Researcher: The target is a flagellar operon protein from Desulfuromonas.

Target sequence: MATPAVRHAAKDVGTIRFSAHSRQRMLKRGVQFSAGQLARIEEALITLQHKGSRTSVVMVDGAALVVSVPQATVVTVVDQAGLRDQVFTNIDSAVFA

Starting nanobody sequence: QVQLQESGGGLVQAGDSLRLSCAASGRFDRVNFMGWFRQAPGKEREFVAASDYRGYYADSVKGRFTISRNNAKNTVYLQMNSLKPEDTAVYYCVAFILTYNPETGQRSLPVYWGQGTQVTVSS

Modeller: All structures and binding changes here are computed predictions, with nothing measured at the bench.

Researcher: The first design is S108→N in the binder's CDR3, numbering sequentially along each chain. S108 only grazes target V87, F88 and T89. What does the substitution do to binding?

Modeller: It strengthens predicted binding. N108 rests against target T89 and hydrogen-bonds to the backbone of N90, while binder F37 and F47 gain contacts with target Q80 and G62. The longer amide probably reaches a partner that serine cannot. This design becomes the reference, the best so far, on which further substitutions are made.

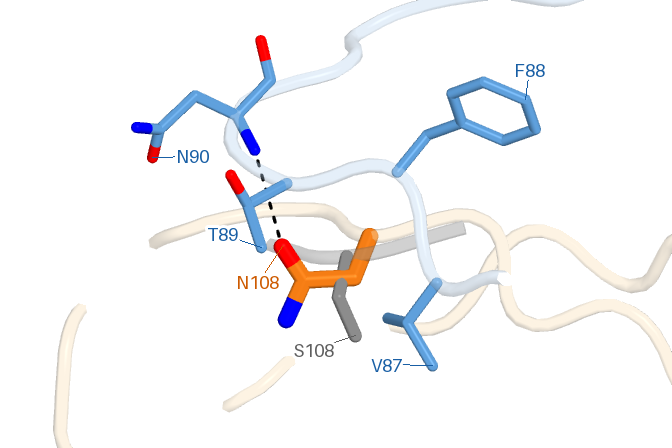
S108→N beside target V87, F88, T89 and N90, with the old side chain gray, the new one orange and the target blue. Dashes in these pictures mark polar contacts in a single prediction; some don't hold up in repeat predictions, and the text doesn't count them.

Researcher: Binder V111 lies against target Q86 and F88, with a backbone hydrogen bond to Q86. Would V111→H tighten or loosen the grip?

Modeller: Loosen it greatly, the prediction says. No reliable bound arrangement emerges, so the new contacts are unknown. A larger, polar ring may fit poorly where a compact hydrophobic group meets target F88. V111 stays.

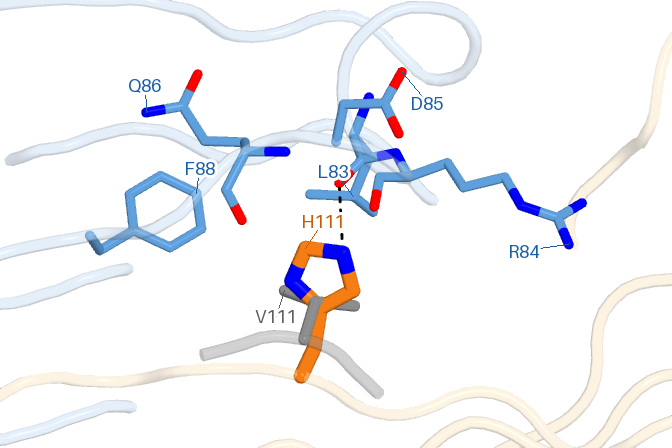
V111→H near target L83, R84, D85, Q86 and F88.

Researcher: In CDR2, Y56 leans on target F96. True or false: Y56→V strengthens binding.

Modeller: False; modelled binding gets much weaker, and Y56 is kept. Valine still touches target F96, and binder N32 and L98 even gain contacts with target A94 and D92, so the contacts alone don't explain the drop. A flat ring may cover that phenylalanine better than a short, branched side chain.

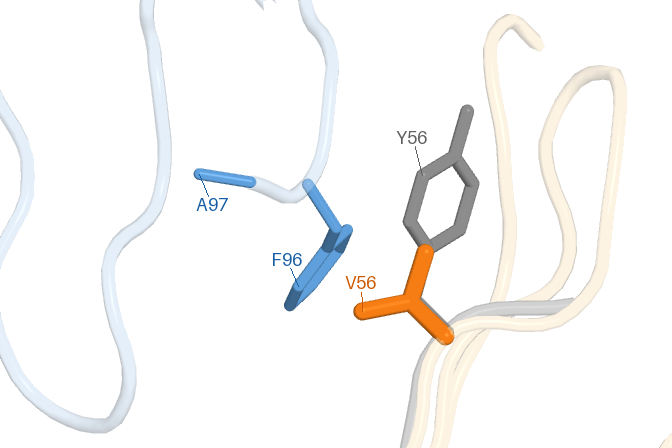
Y56→V by target F96 and A97, with the old binder superimposed on the new pose.

Researcher: L109 in CDR3 sits among target V57, F88 and A94 and pairs its backbone with F88. Any binding benefit from L109→F?

Modeller: None. It's a major predicted liability. Phenylalanine keeps those contacts and adds target M59 and I91, but binder N108 loses its hydrogen bond to target N90, and V111 its packing against target Q86. The bulkier ring may push its neighbours out of place. The reference keeps leucine.

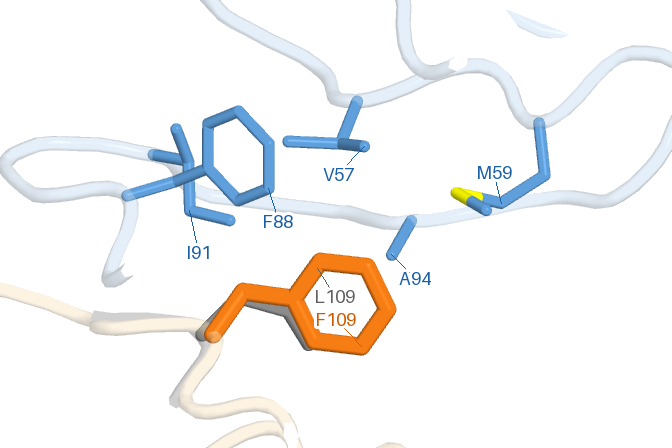
L109→F among target V57, M59, F88, I91 and A94.

Researcher: Next door, binder P110 touches target V87. What does P110→Y do to binding?

Modeller: It strengthens binding in the model. Tyrosine also touches target V87, while binder V111 loses its hydrogen bond and packing with target Q86, so the contacts offer no clear explanation. Perhaps tyrosine covers the valine more broadly, or removing proline lets the backbone follow the target strand more easily. The reference now carries S108→N/P110→Y.

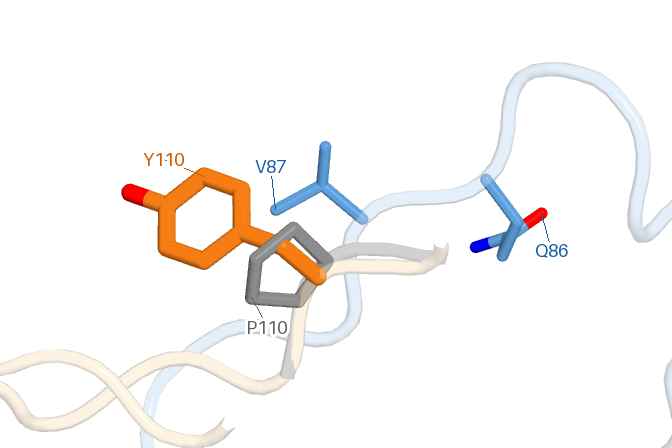
P110→Y alongside target Q86 and V87.

Researcher: In this reference, N32 in CDR1 touches target A94 and hydrogen-bonds to its backbone. Would N32→E tighten or loosen the grip?

Modeller: Neither, by the prediction. Glutamate makes the same kinds of contact with A94, though binder R45 stops packing against target R84. The position seems to tolerate extra length and charge without profiting, so N32 remains.

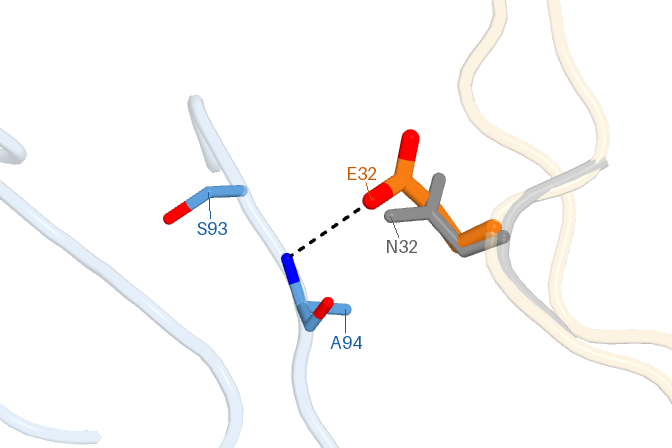
N32→E next to target S93 and A94.

Researcher: L98 in CDR3 rests on target I91. True or false: L98→P strengthens binding.

Modeller: False; binding is expected to weaken. Proline makes no lasting target contact. The framework contacts shift too: binder F37 leaves target Q80 and L83, and R45 trades packing against target R84 for a hydrogen bond to Q80. Losing a hydrophobic contact while constraining the backbone probably unsettles the fit. L98 stays.

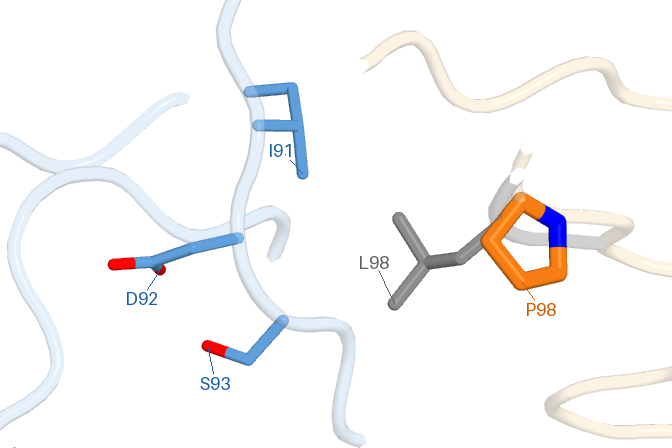
L98→P near target I91, D92 and S93.

Researcher: Binder N32 bonds to target A94. Binder A50 and Y56 contact target F96, which R54 just brushes, and Y56 also meets target A97. Any benefit from N32→I/A50→P/R54→I/Y56→L?

Modeller: None. Predicted binding is far weaker, and the binder can't be placed with confidence. Proline might distort the strand at position 50, or the ring at 56 might be missed, but no single substitution can be blamed. The reference is unchanged.

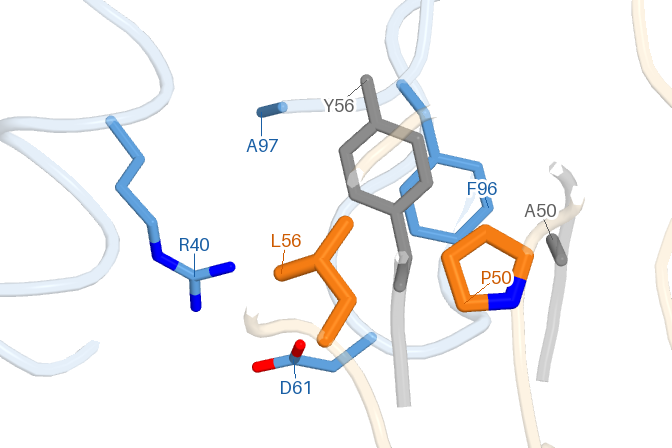
A50→P/Y56→L near target R40, D61, F96 and A97, with the variant overlaid on the earlier design's pose.

Researcher: Binder N108 touches target T89 and bonds to the N90 backbone. What does the reversal N108→S do to binding?

Modeller: It weakens predicted binding. Serine merely skims the target from V87 to I91, and the hydrogen bond disappears. This supports the idea that asparagine's reach matters, with either proline or tyrosine at 110. N108 is retained.

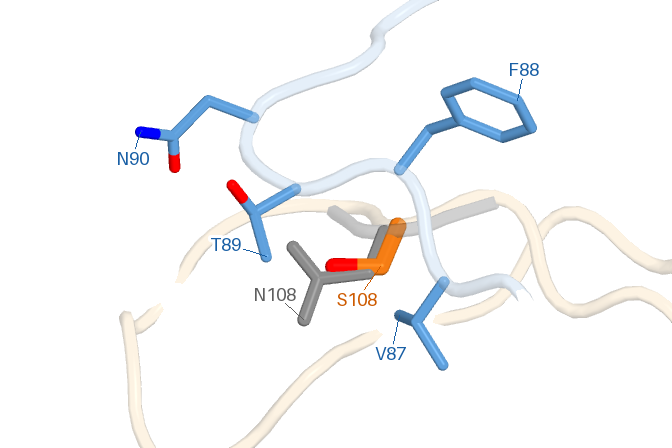
N108→S beside target V87, F88, T89 and N90.

Researcher: Binder D29, T99 and N101 have no persistent target contacts, whereas Y56 meets target F96 and A97. Would D29→G/Y56→H/T99→E/N101→D tighten or loosen the grip?

Modeller: Tighten it, according to the model, and all four join the reference. H56 keeps a ring against target F96 but no longer packs against A97, and the other three still form no stable contact. Loop shape or charge could be responsible, but the contacts don't explain the gain, and the credit belongs to the set.

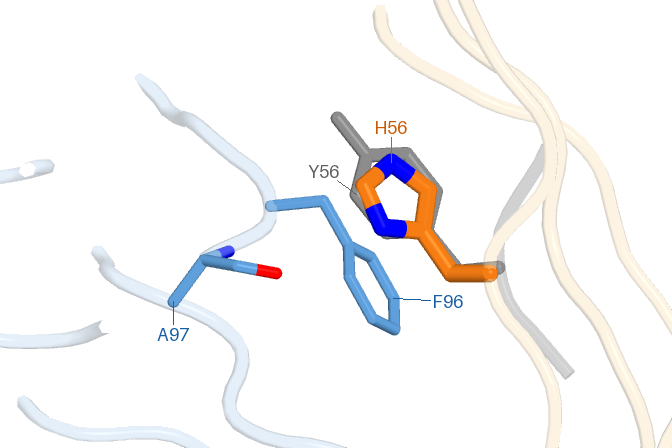
Y56→H by target F96 and A97.

Researcher: R54 in CDR2 has only a glancing contact with target F96. True or false: R54→L strengthens binding.

Modeller: False; computed binding gets weaker. Leucine finds no consistent partner. Binder R45 gains a hydrogen bond to target Q80, but F37 and W113 lose target L83, and F47 loses target G62. The effect may be indirect, through how the framework sits. R54 stays.

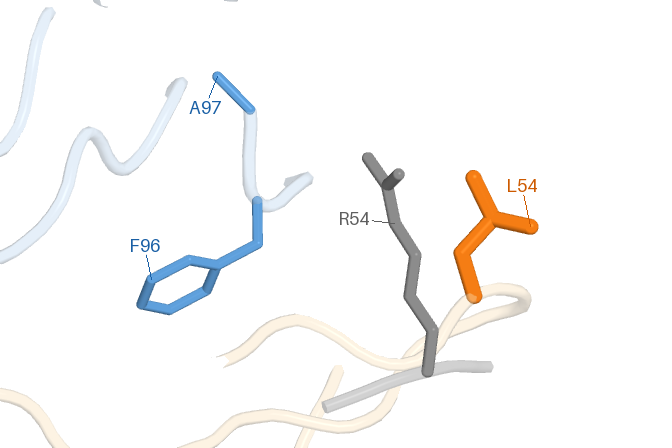
R54→L near target F96 and A97.

Researcher: F33 in CDR1 nestles against target M59, A94, V95 and F96. Any binding benefit from F33→R?

Modeller: None. The predicted loss is large. Of those partners, arginine keeps only F96, and its positive charge lands near that of target K51. Binder F37 and F47 lose contacts as well. Poorer hydrophobic coverage and charge repulsion probably both contribute, and F33 is kept.

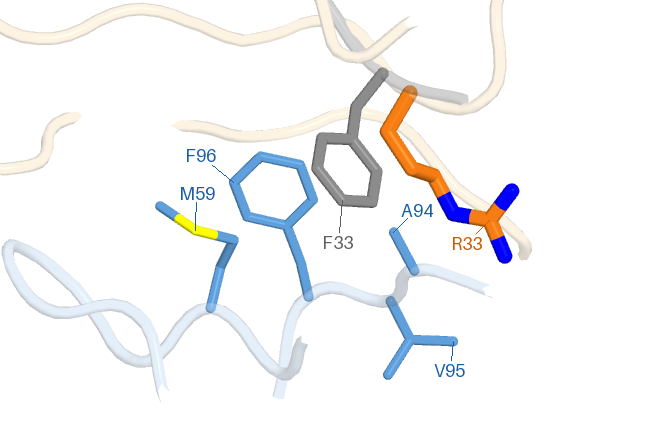
F33→R among target M59, A94, V95 and F96.

Researcher: Binder L109 now contacts target V57, F88, I91 and A94, still with its backbone bond to F88. What does L109→V do to binding?

Modeller: It weakens modelled binding. Valine keeps the bond and touches target F88 and I91, but no longer reaches V57 or A94. Binder L98 also loses target I91. With valine apparently too short and phenylalanine too bulky, leucine stays.

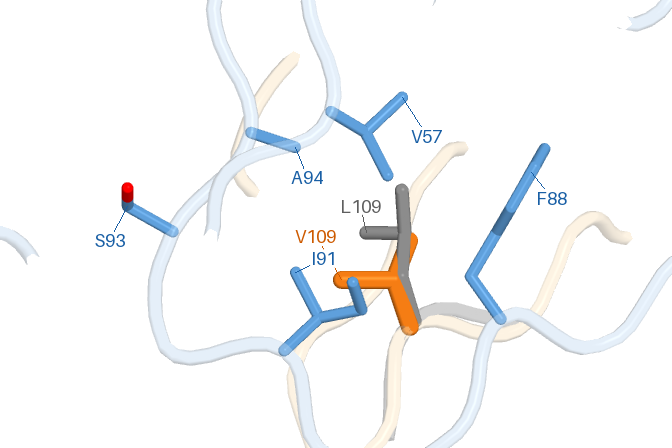
L109→V among target V57, F88, I91, S93 and A94.

Researcher: The binder's own F96 touches target M59, and R107 pairs its backbone with target N90 and I91. L109 occupies that hydrophobic patch, and Y110 covers target V87. Would F96→I/R107→W/L109→I/Y110→F tighten or loosen the grip?

Modeller: Loosen it sharply, in the prediction. The complex is too uncertain to read contacts from. Reshaping so much of CDR3 may spoil its fit along the target strand, though the individual effects can't be separated. None is carried forward.

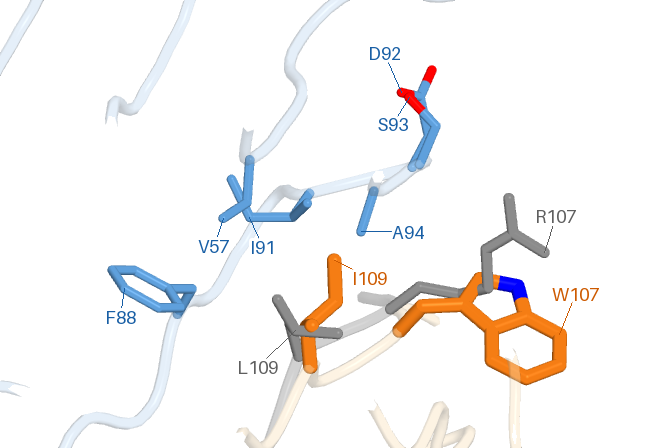
R107→W/L109→I near target V57, F88, I91, D92, S93 and A94.

Researcher: Binder Y110 lies on target V87. True or false: the reversal Y110→P strengthens binding.

Modeller: False; predicted binding gets weaker. Proline still touches V87, and binder F96 gains target L83, but F33 loses target A94 and V95. Proline may alter how the whole binder is seated. Tyrosine comes out ahead in both comparisons and stays.

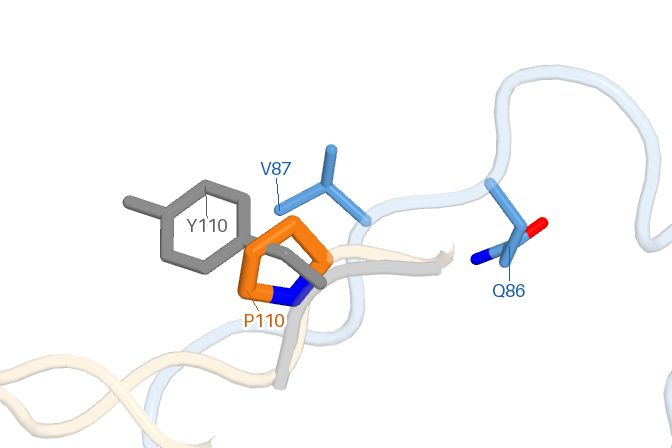
Y110→P alongside target Q86 and V87.

Researcher: Binder N32 hydrogen-bonds to the backbone of target A94. Any binding benefit from N32→F?

Modeller: No predicted benefit, and no harm. Phenylalanine gives up the bond and lies against target S93 and A94, while binder F96 picks up target L83. The added packing may offset the lost bond. The reference keeps N32.

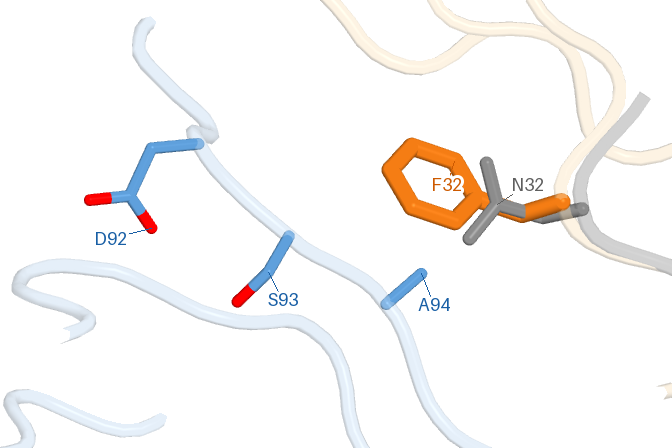
N32→F next to target D92, S93 and A94.

Researcher: Which design is best overall?

Modeller: The one carrying D29→G/Y56→H/T99→E/N101→D/S108→N/P110→Y. It is predicted to bind far better than the starting nanobody, with a confidently modelled interface.

Final sequence: QVQLQESGGGLVQAGDSLRLSCAASGRFGRVNFMGWFRQAPGKEREFVAASDYRGHYADSVKGRFTISRNNAKNTVYLQMNSLKPEDTAVYYCVAFILEYDPETGQRNLYVYWGQGTQVTVSS

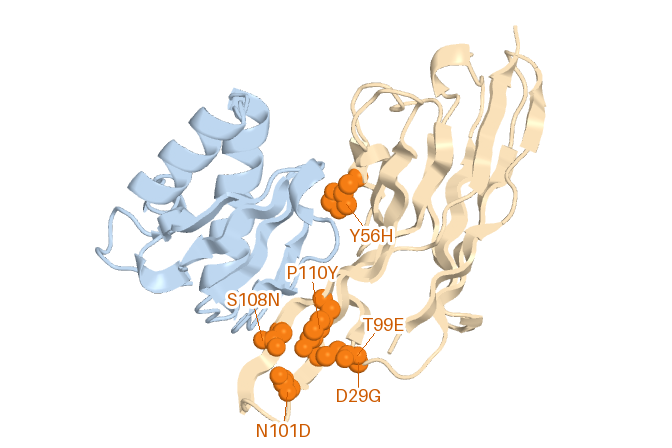
The whole final complex, with the target pale blue, the binder pale orange and side chains that differ from the start as orange spheres.

Researcher: So what does this target want from a binder?

Modeller: The predictions favor a CDR3 that runs along target Q86 to I91, with backbone hydrogen bonds from binder R107, L109 and V111. Within it, they prefer asparagine to serine at 108, reaching the target N90 backbone, and tyrosine to proline at 110, over target V87. Leucine suits 109, among target V57, F88, I91 and A94, as compact valine suits 111 and leucine suits 98.

They also favor hydrophobic cover for target M59 and A94 to F96, with an aromatic ring at binder 33 and apparently a ring, tyrosine or histidine, at 56. Framework F37, F47 and W113 add contacts, though no design tests them. Binder position 32 is permissive, accepting asparagine, glutamate or phenylalanine about equally.

The predictions argue against arginine at 33, valine at 56, proline at 98, phenylalanine or valine at 109, and histidine at 111. They also disfavor leucine at 54, although the arginine there hardly meets the target. Extra contacts are a poor guide on their own, since a side chain that touches more of the target can cost its neighbours their hold.